# Minibinder mutations against a GCN5-related N-acetyltransferase

The target is a GCN5-related N-acetyltransferase from Cyanophyceae.

Target sequence: MLSSEKVTLRPATKADAPLFYRVIDQTMREFIVATWGAWNEERVQRESLENSASPNAQVIQVGNVPVGVLVVERKPTYIQVQQIYLLPDHQRKGIGRYLIEGIIAEATHGNLSVRLRVLTLNPAKQFYEKLGFVVTETSHEFYFMERVPLPRGLFT

Starting binder: MSRKRREFVAVLRRAREVIRRYRASGEKDPALAAEVQNLLGELGAAQVLFGITPDPSNPDFSEEVFRAYREAMEVMRRIMARQ

Backbone model:
């Protein structure tokens, strides 16, 4: 979907809480149950509401239609991608790559690393490895991944 | 972040209390097993949705909290393996 359709971001508000819940319910529920053995509905609802109110939270839009959520925390030496989730009908269309490549470009300009986590049961690890992320730590639940900014040009 | 960390630790403490009772039952009481899973499911939701994760590199958690979380997850994985 990195074609003629415009991908945009807008700040999230509490009114977006249903979207924050829906993306996790539709994309991560099976991984969460497989990892922790249960889905705590009340906690997921509460965390979704709180995330939608975060100043770091944005709604991903295609043609002004909400299609996902992006939560990014900017620290002095690195950018942390806390969440990047797209509704299933909008996955595998280049939107995720476009957004991550934009974050990578921002981080490179600022000489910052980019950090994120991937559940070990989620196949997304290879996607991030192709974008230059490496695993820096592993637990049973997560790969912790980081992309350091590239050094100077090829010969220096 | 501080409030989320305190909430995480509080849920973990509750889970450890239930785990002690579960171990005392010989790890055979299904109601206690379900309670452990529910509490660790809360911790899972917090980690995925908010990004607060006890790991060796996170300065917001003591080594004691990290170890307690890993021990709780070992019990939970045994519960899951029996299902």
């Amino acid at each position: 979907m990195l074609s003629s359709e415009k991908v945009t971001l807008r700040p999230a508000t509490k009114a977006d809480a249903p979207l924050f819940y829906r993306v996790i319910d539709q994309t991560m529920r099976e991984f969460i149950v497989a990892t922790w053995g249960a889905w705590n509905e009340e906690r997921v609802q509460r965390e979704s509401l709180e995330n939608s109110a975060s100043p770091n939270a944005q709604v991903i839009q295609v043609g002004n239609v909400p299609v996902g959520v992006l939560v990014v925390e900017r620290k002095p030496t690195y950018i942390q991608v806390q969440q990047i989730y797209l509704l299933p009908d909008h996955q595998r269309k280049g939107i995720g790559r476009y957004l991550i490549e934009g974050i990578i470009a921002e981080a490179t300009h600022g000489n910052l690393s980019v950090r994120l986590r991937v559940l070990t049961l989620n196949p997304a690890k290879q996607f991030y490895e192709k974008l230059g992320f490496v695993v820096t730590e592993t637990s049973h639940e997560f790969y912790f991944m980081e992309r350091v900014p590239l050094p100077r040009g090829l010969f220096t | 972040m501080s409030r989320k960390r305190r909430e995480f630790v509080a849920v973990l403490r509750r889970a450890r209390e239930v785990i002690r009772r579960y171990r005392a039952s010989g790890e055979k009481d299904p109601a206690l097993a379900a309670e452990v899973q529910n509490l660790l499911g809360e911790l899972g939701a917090a980690q995925v949705l908010f990004g607060i994760t006890p790991d060796p590199s996170n300065p917001d958690f003591s080594e004691e909290v990290f170890r307690a979380y890993r021990e709780a997850m070992e019990v939970m994985r045994r519960i899951m393996a029996r299902q």

All structures and binding effects here are inferred by computation, not measured.

## p.Asp55Asn

The first mutant, p.Asp55Asn, ranks far lower than the start. Asp55, in a binder loop, only grazes the target's Phe144, yet with Asn there the binder cannot be placed reliably. So light a contact does not explain the drop.

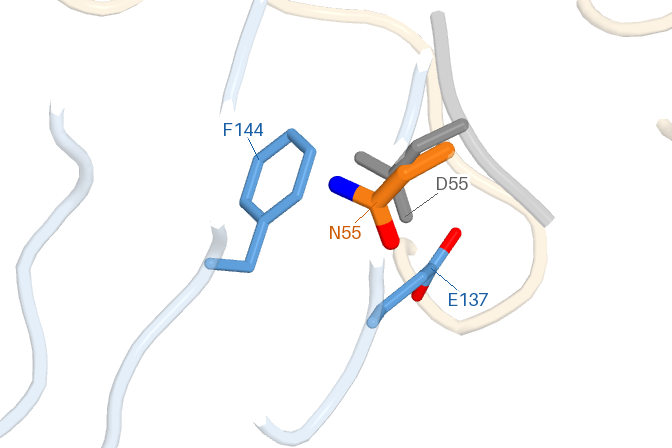
p.Asp55Asn near target Glu137 and Phe144, with the old side chain in gray, the new one in orange and target residues in blue. Here and below, any dashes link polar atoms that lie close in one sampled model; the text follows the consensus of the predictions, so the two can differ.

## p.Glu7Lys and p.Ile52Leu

With p.Glu7Lys and p.Ile52Leu, computed binding goes down sharply, and no dependable complex emerges. Glu7, in the binder's first helix, forms a salt bridge with target Arg43, while loop residue Ile52 has no lasting contact. Charge repulsion is a plausible cause, though it is not isolated.

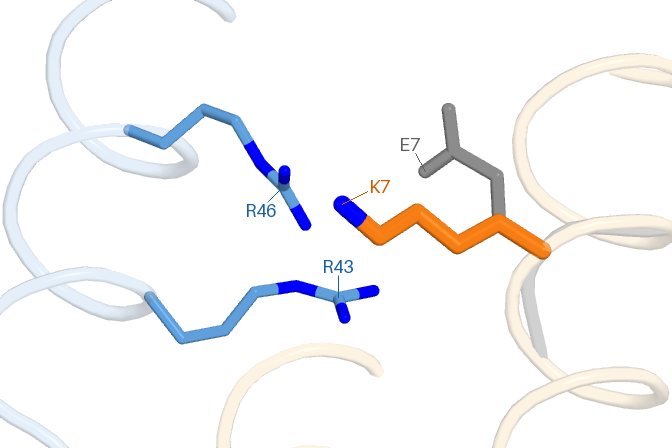
p.Glu7Lys overlaid on the earlier pose, beside target Arg43 and Arg46.

## p.Glu42Tyr and p.Ile52Leu

Pairing p.Glu42Tyr with p.Ile52Leu ranks lower than the start. In the binder's second helix, Glu42 rests against target Asn40 and Arg43, pairing with the latter's charge. Tyr keeps both neighbours but trades the salt bridge for hydrogen bonds to Arg43 and Arg46, perhaps a poor exchange. Binder Leu52 still has no regular partner.

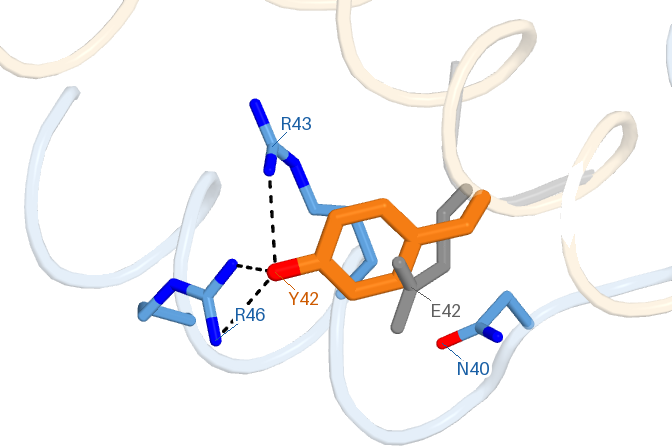
p.Glu42Tyr among target Asn40, Arg43 and Arg46.

## p.Glu7Pro and p.Leu49Ser

The mutant carrying p.Glu7Pro and p.Leu49Ser comes out far behind in the prediction, with its placement uncertain. Binder Leu49 nestles against target Ile24, Val44 and Glu47, with backbone hydrogen bonds to Asn51 and Gln83. Small, polar Ser probably fills that space poorly, while Pro7 removes a salt bridge and may distort the first helix.

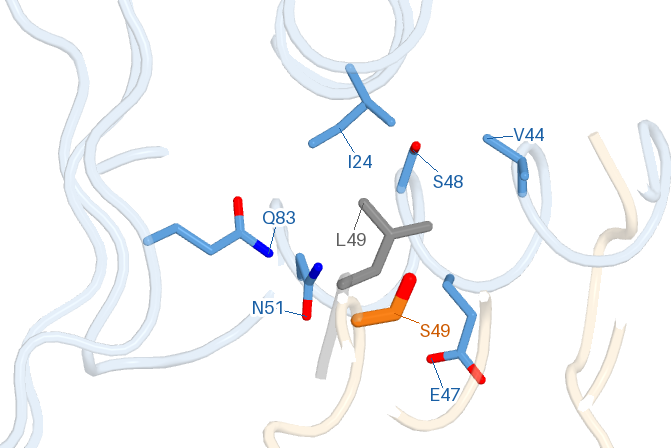
p.Leu49Ser overlaid on the earlier pose, among target Ile24, Val44, Glu47, Asn51 and Gln83.

## p.Lys4Gly and p.Val48Leu

Together, p.Lys4Gly and p.Val48Leu rank far lower. Gly4 gives up salt bridges to target Glu47 and Glu50. Leu48 retains Val's contacts with target Ile32 and Leu119, but leaves Trp36 and reaches Met28 and Phe142. Lost charge pairing or altered fit could be responsible, despite new contacts elsewhere.

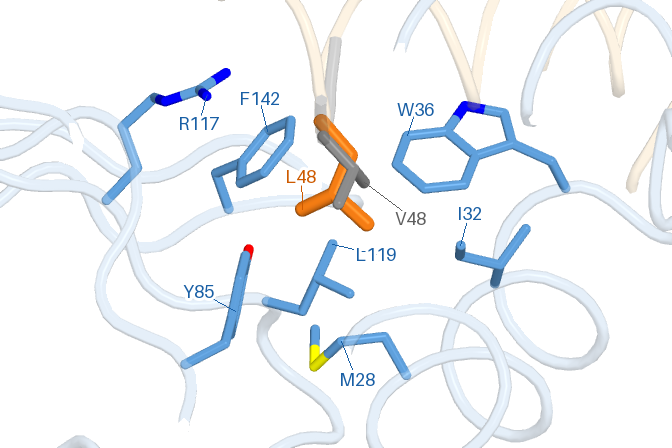
p.Val48Leu among target Met28, Ile32, Trp36, Leu119 and Phe142.

## p.Thr53Asn and p.Arg70Pro

Computed binding holds about level with p.Thr53Asn and p.Arg70Pro. In the binder's loop, Thr53 lies against target Phe142 and Phe144, whereas Asn meets Arg117 and Phe144. Pro70, in the third helix, loses only a glancing contact with target His140. Neither mutation is kept.

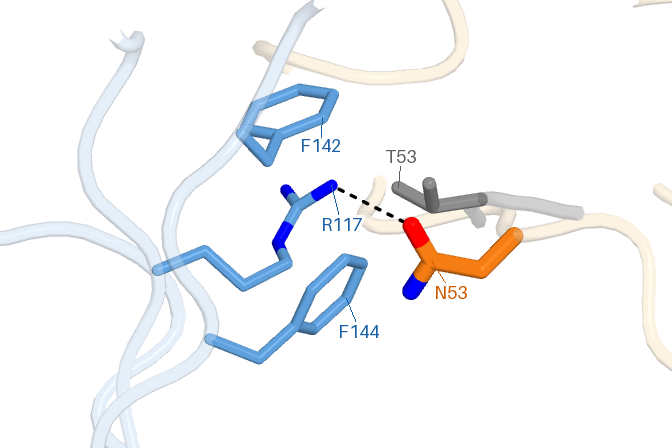
p.Thr53Asn beside target Arg117, Phe142 and Phe144.

## p.Gln37Ile and p.Gln47Leu

The second-helix mutations p.Gln37Ile and p.Gln47Leu come out behind in the prediction, leaving the start as the current lead. Ile37 touches target Gly37 but cannot reproduce Gln's hydrogen bond to its backbone. Leu47 preserves contacts with target Trp36, Phe142 and Arg117. Losing a polar side chain at either position may matter.

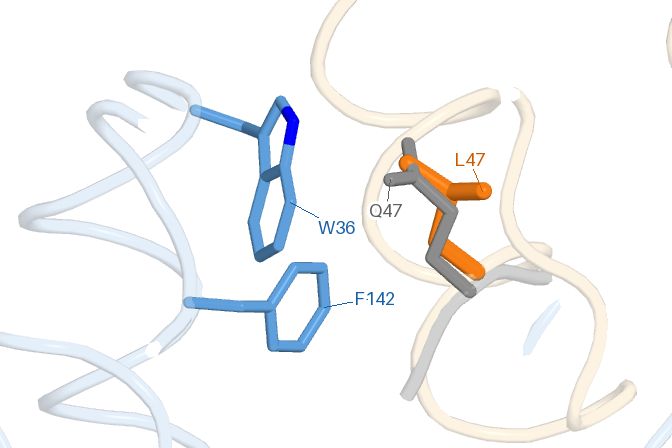
p.Gln47Leu next to target Trp36 and Phe142.

## p.Ala46Met

On its own, p.Ala46Met ranks higher and becomes the current lead. Ala46, in the binder's second helix, hardly reaches target Arg43 and Glu47. Met settles against Arg43, suggesting that its long, flexible side chain suits the hydrocarbon stretch of that arginine.

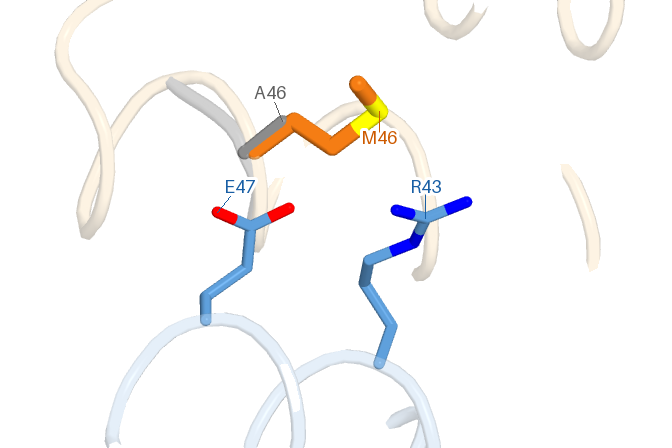
p.Ala46Met beside target Arg43 and Glu47.

## p.Glu42Arg and p.Val48Ala

Adding p.Glu42Arg and p.Val48Ala sends computed binding far down from the current lead, with no trustworthy bound arrangement. Arg42 would put a positive charge beside target Arg43. Ala48 offers less hydrophobic surface where Val meets target Ile32, Trp36 and Leu119. Either could be costly.

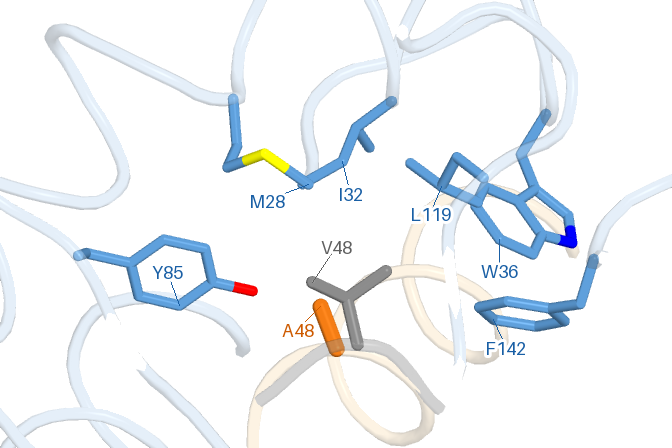
p.Val48Ala overlaid on the earlier pose, near target Ile32, Trp36 and Leu119.

## p.Arg3Lys

The p.Arg3Lys mutant ranks about the same and is not retained. Arg3, in the binder's first helix, forms a salt bridge with target Glu50 that the shorter Lys does not sustain. That bridge appears dispensable.

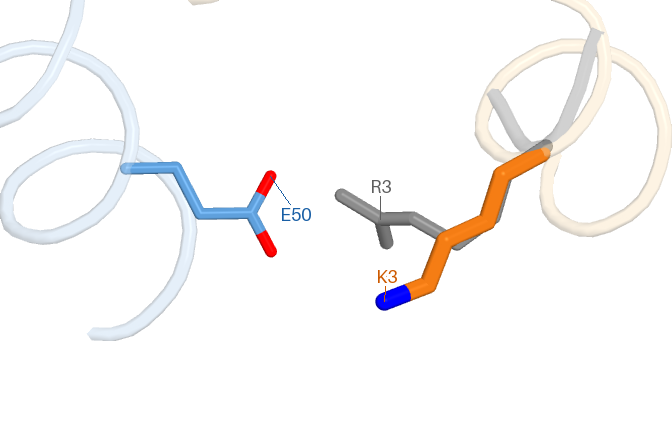
p.Arg3Lys near target Glu50.

## p.Leu40Tyr and p.Met46Leu

Combining p.Leu40Tyr and p.Met46Leu puts the binder far behind in the prediction. Tyr40 leans on target Trp36, which Leu only brushes, and Leu46 touches target Glu47 as well as Arg43. The added contacts do not explain the decline, though a bulky ring or branched side chain might fit awkwardly.

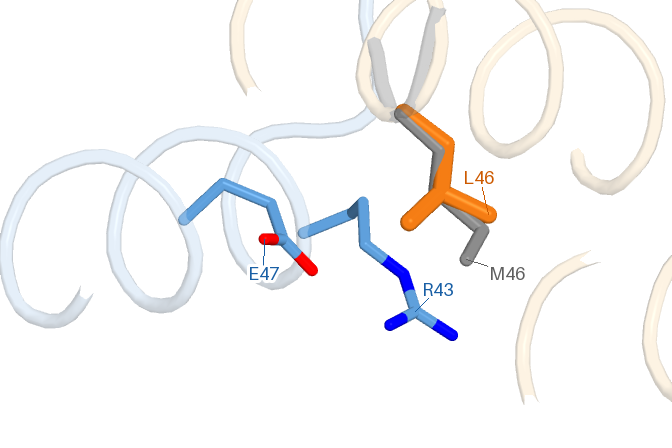
p.Met46Leu beside target Arg43 and Glu47.

## p.Leu40Ala

With p.Leu40Ala, computed binding is essentially unchanged. Both Leu and Ala merely skim target Trp36, so this second-helix position seems to contribute little directly. Binder Met73 also loses contact with target Trp36 and Glu141, without evident cost. The current lead keeps Leu40.

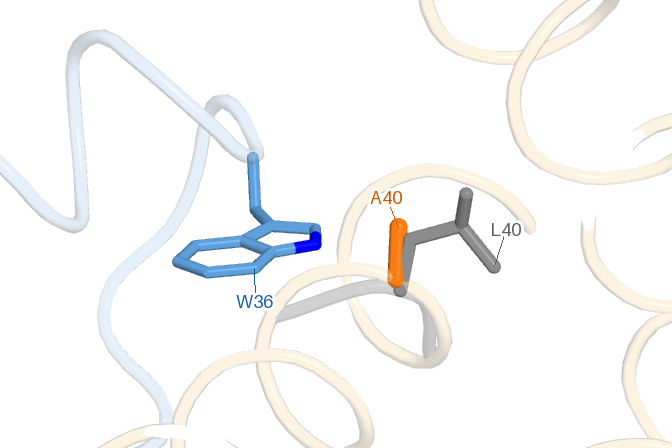
p.Leu40Ala next to target Trp36.

## p.Thr53Leu

The loop mutation p.Thr53Leu comes out about even in the prediction and is not carried forward. Leu stays against target Phe142 and Phe144, replacing Thr's hydrogen bond to Arg117 with simple packing. Since Asn is also tolerated, this position seems to accept varied chemistry.

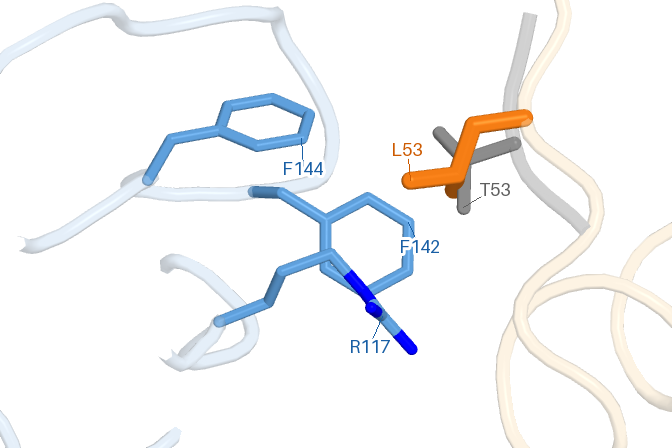
p.Thr53Leu among target Arg117, Phe142 and Phe144.

## p.Asp55Asn and p.Phe66Arg

Computed binding goes up with p.Asp55Asn and p.Phe66Arg, and both join Met46 in the current lead. Asn55 keeps Asp's contact with target Phe144 and hydrogen bonds to Glu137, as does binder Ser57. A neutral amide plausibly approaches that acidic residue more easily.

However, p.Asp55Asn alone ranks far lower on the starting binder, so any benefit seems to depend on Met46, Arg66 or both. Neither Phe nor Arg at binder position 66 consistently touches the target, leaving its role unexplained.

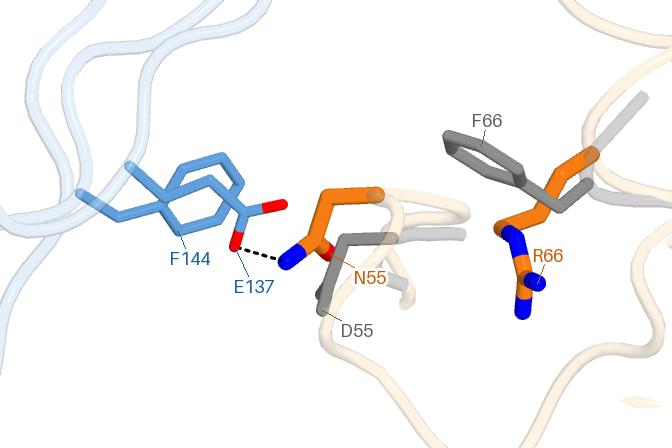
p.Asp55Asn and p.Phe66Arg, shown with target Glu137 and Phe144.

## p.Phe50Gly and p.Met76Thr

The mutant with p.Phe50Gly and p.Met76Thr comes out ahead in the prediction and becomes the current lead. Binder Phe50 grazes target Glu47, Asn51, Gln82 and Arg117, while Gly brushes only Glu47. Thr76, in the third helix, loses most of Met's contact with target Trp36. These losses do not explain the gain, although Gly might ease the turn out of the second helix.

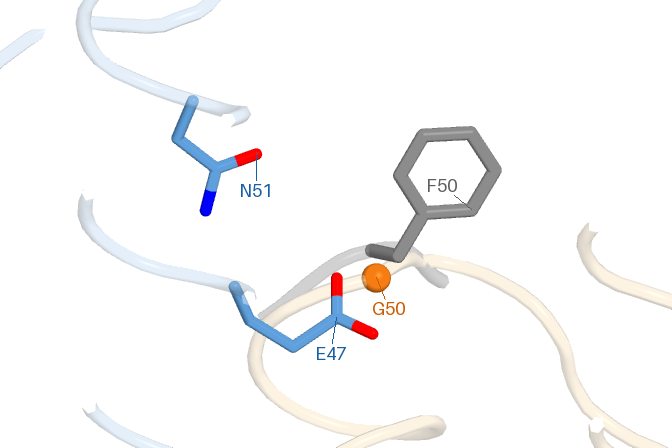
p.Phe50Gly near target Glu47 and Asn51.

## p.Gly41Arg and p.Gln47Leu

With p.Gly41Arg and p.Gln47Leu, the binder ranks far lower. Gly41 lightly touches target Trp36, Ala38 and Asn40. Arg presses against Ala38, and binder Asn38 loses its hydrogen bonds to Asn40, which suggests crowding. Leu47 again preserves Gln's contacts, but both mutants containing it rank lower, so it may share the blame.

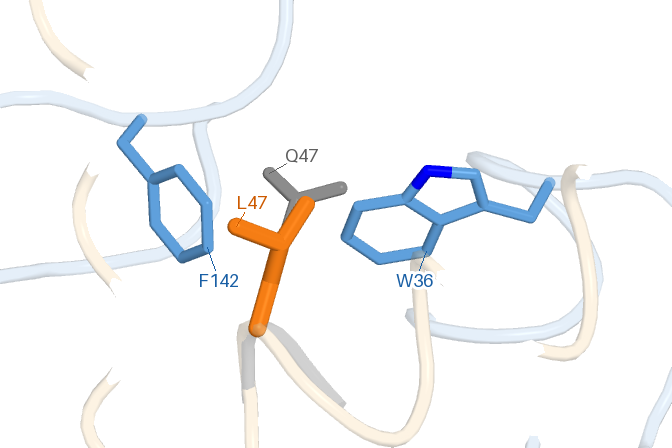
p.Gln47Leu beside target Trp36 and Phe142.

## p.Glu42Trp and p.Met80Leu

Introducing p.Glu42Trp and p.Met80Leu leaves the ranking about level, and neither is kept. Binder Trp42 loses the salt bridge but spreads across the target's Asn40, Glu42, Arg43 and Arg46, which may compensate. In the third helix, Leu80 keeps Met's contact with target Gly37 but not Ala34.

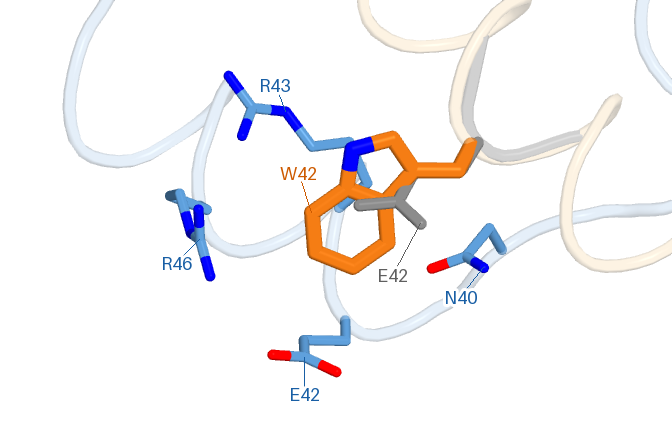
Binder p.Glu42Trp among the target's Asn40, Glu42, Arg43 and Arg46.

## The resulting binder

The best design carries p.Ala46Met, p.Phe50Gly, p.Asp55Asn, p.Phe66Arg and p.Met76Thr. It ranks far higher than the start, with a confidently predicted interface.

Final sequence: MSRKRREFVAVLRRAREVIRRYRASGEKDPALAAEVQNLLGELGAMQVLGGITPNPSNPDFSEEVRRAYREAMEVTRRIMARQ

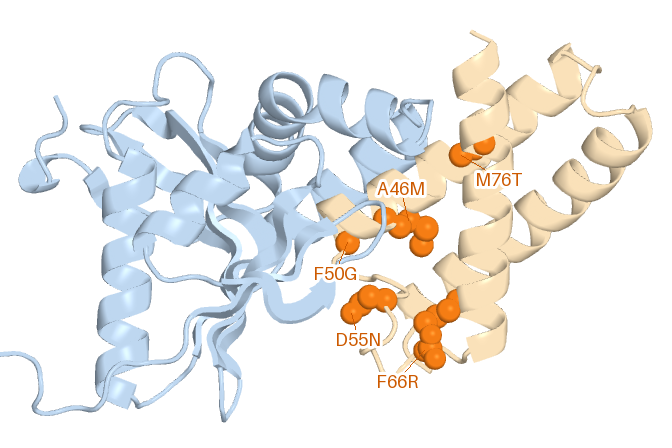
The final complex, with the target pale blue, the binder pale orange and side chains that differ from the start as orange spheres.

## What this target wants from a binder

The predictions favor a hydrophobic centre on the binder's second helix: Val48 against target Ile32, Trp36, Leu119 and Phe142, and Leu49 against Ile24 and Val44. Beside them, they favor polar Gln47 and a flexible Met46 along target Arg43, the only gain traced to a single mutation.

Around that centre, the modelled interface matches charges. Binder Lys4 pairs with target Glu47 and Glu50, and binder Glu7 and Glu42 with target Arg43, although Trp42 appears tolerable. Binder Tyr69 and Arg77, never varied here, engage target Glu141. Binder Asn55 and Ser57 offer hydrogen bonds to target Glu137, with Asn favored only alongside Met46 and Arg66. The smaller Gly50 and Thr76 are favored as a pair, while binder positions 3 and 53 look permissive.

The warnings come from paired mutations and are less certain. The predictions argue against positive charge at binder positions 7 and 42, removing Lys4, resizing Val48, making Leu49 small and polar, putting Leu at 46 or 47, and adding bulk at 40 or 41.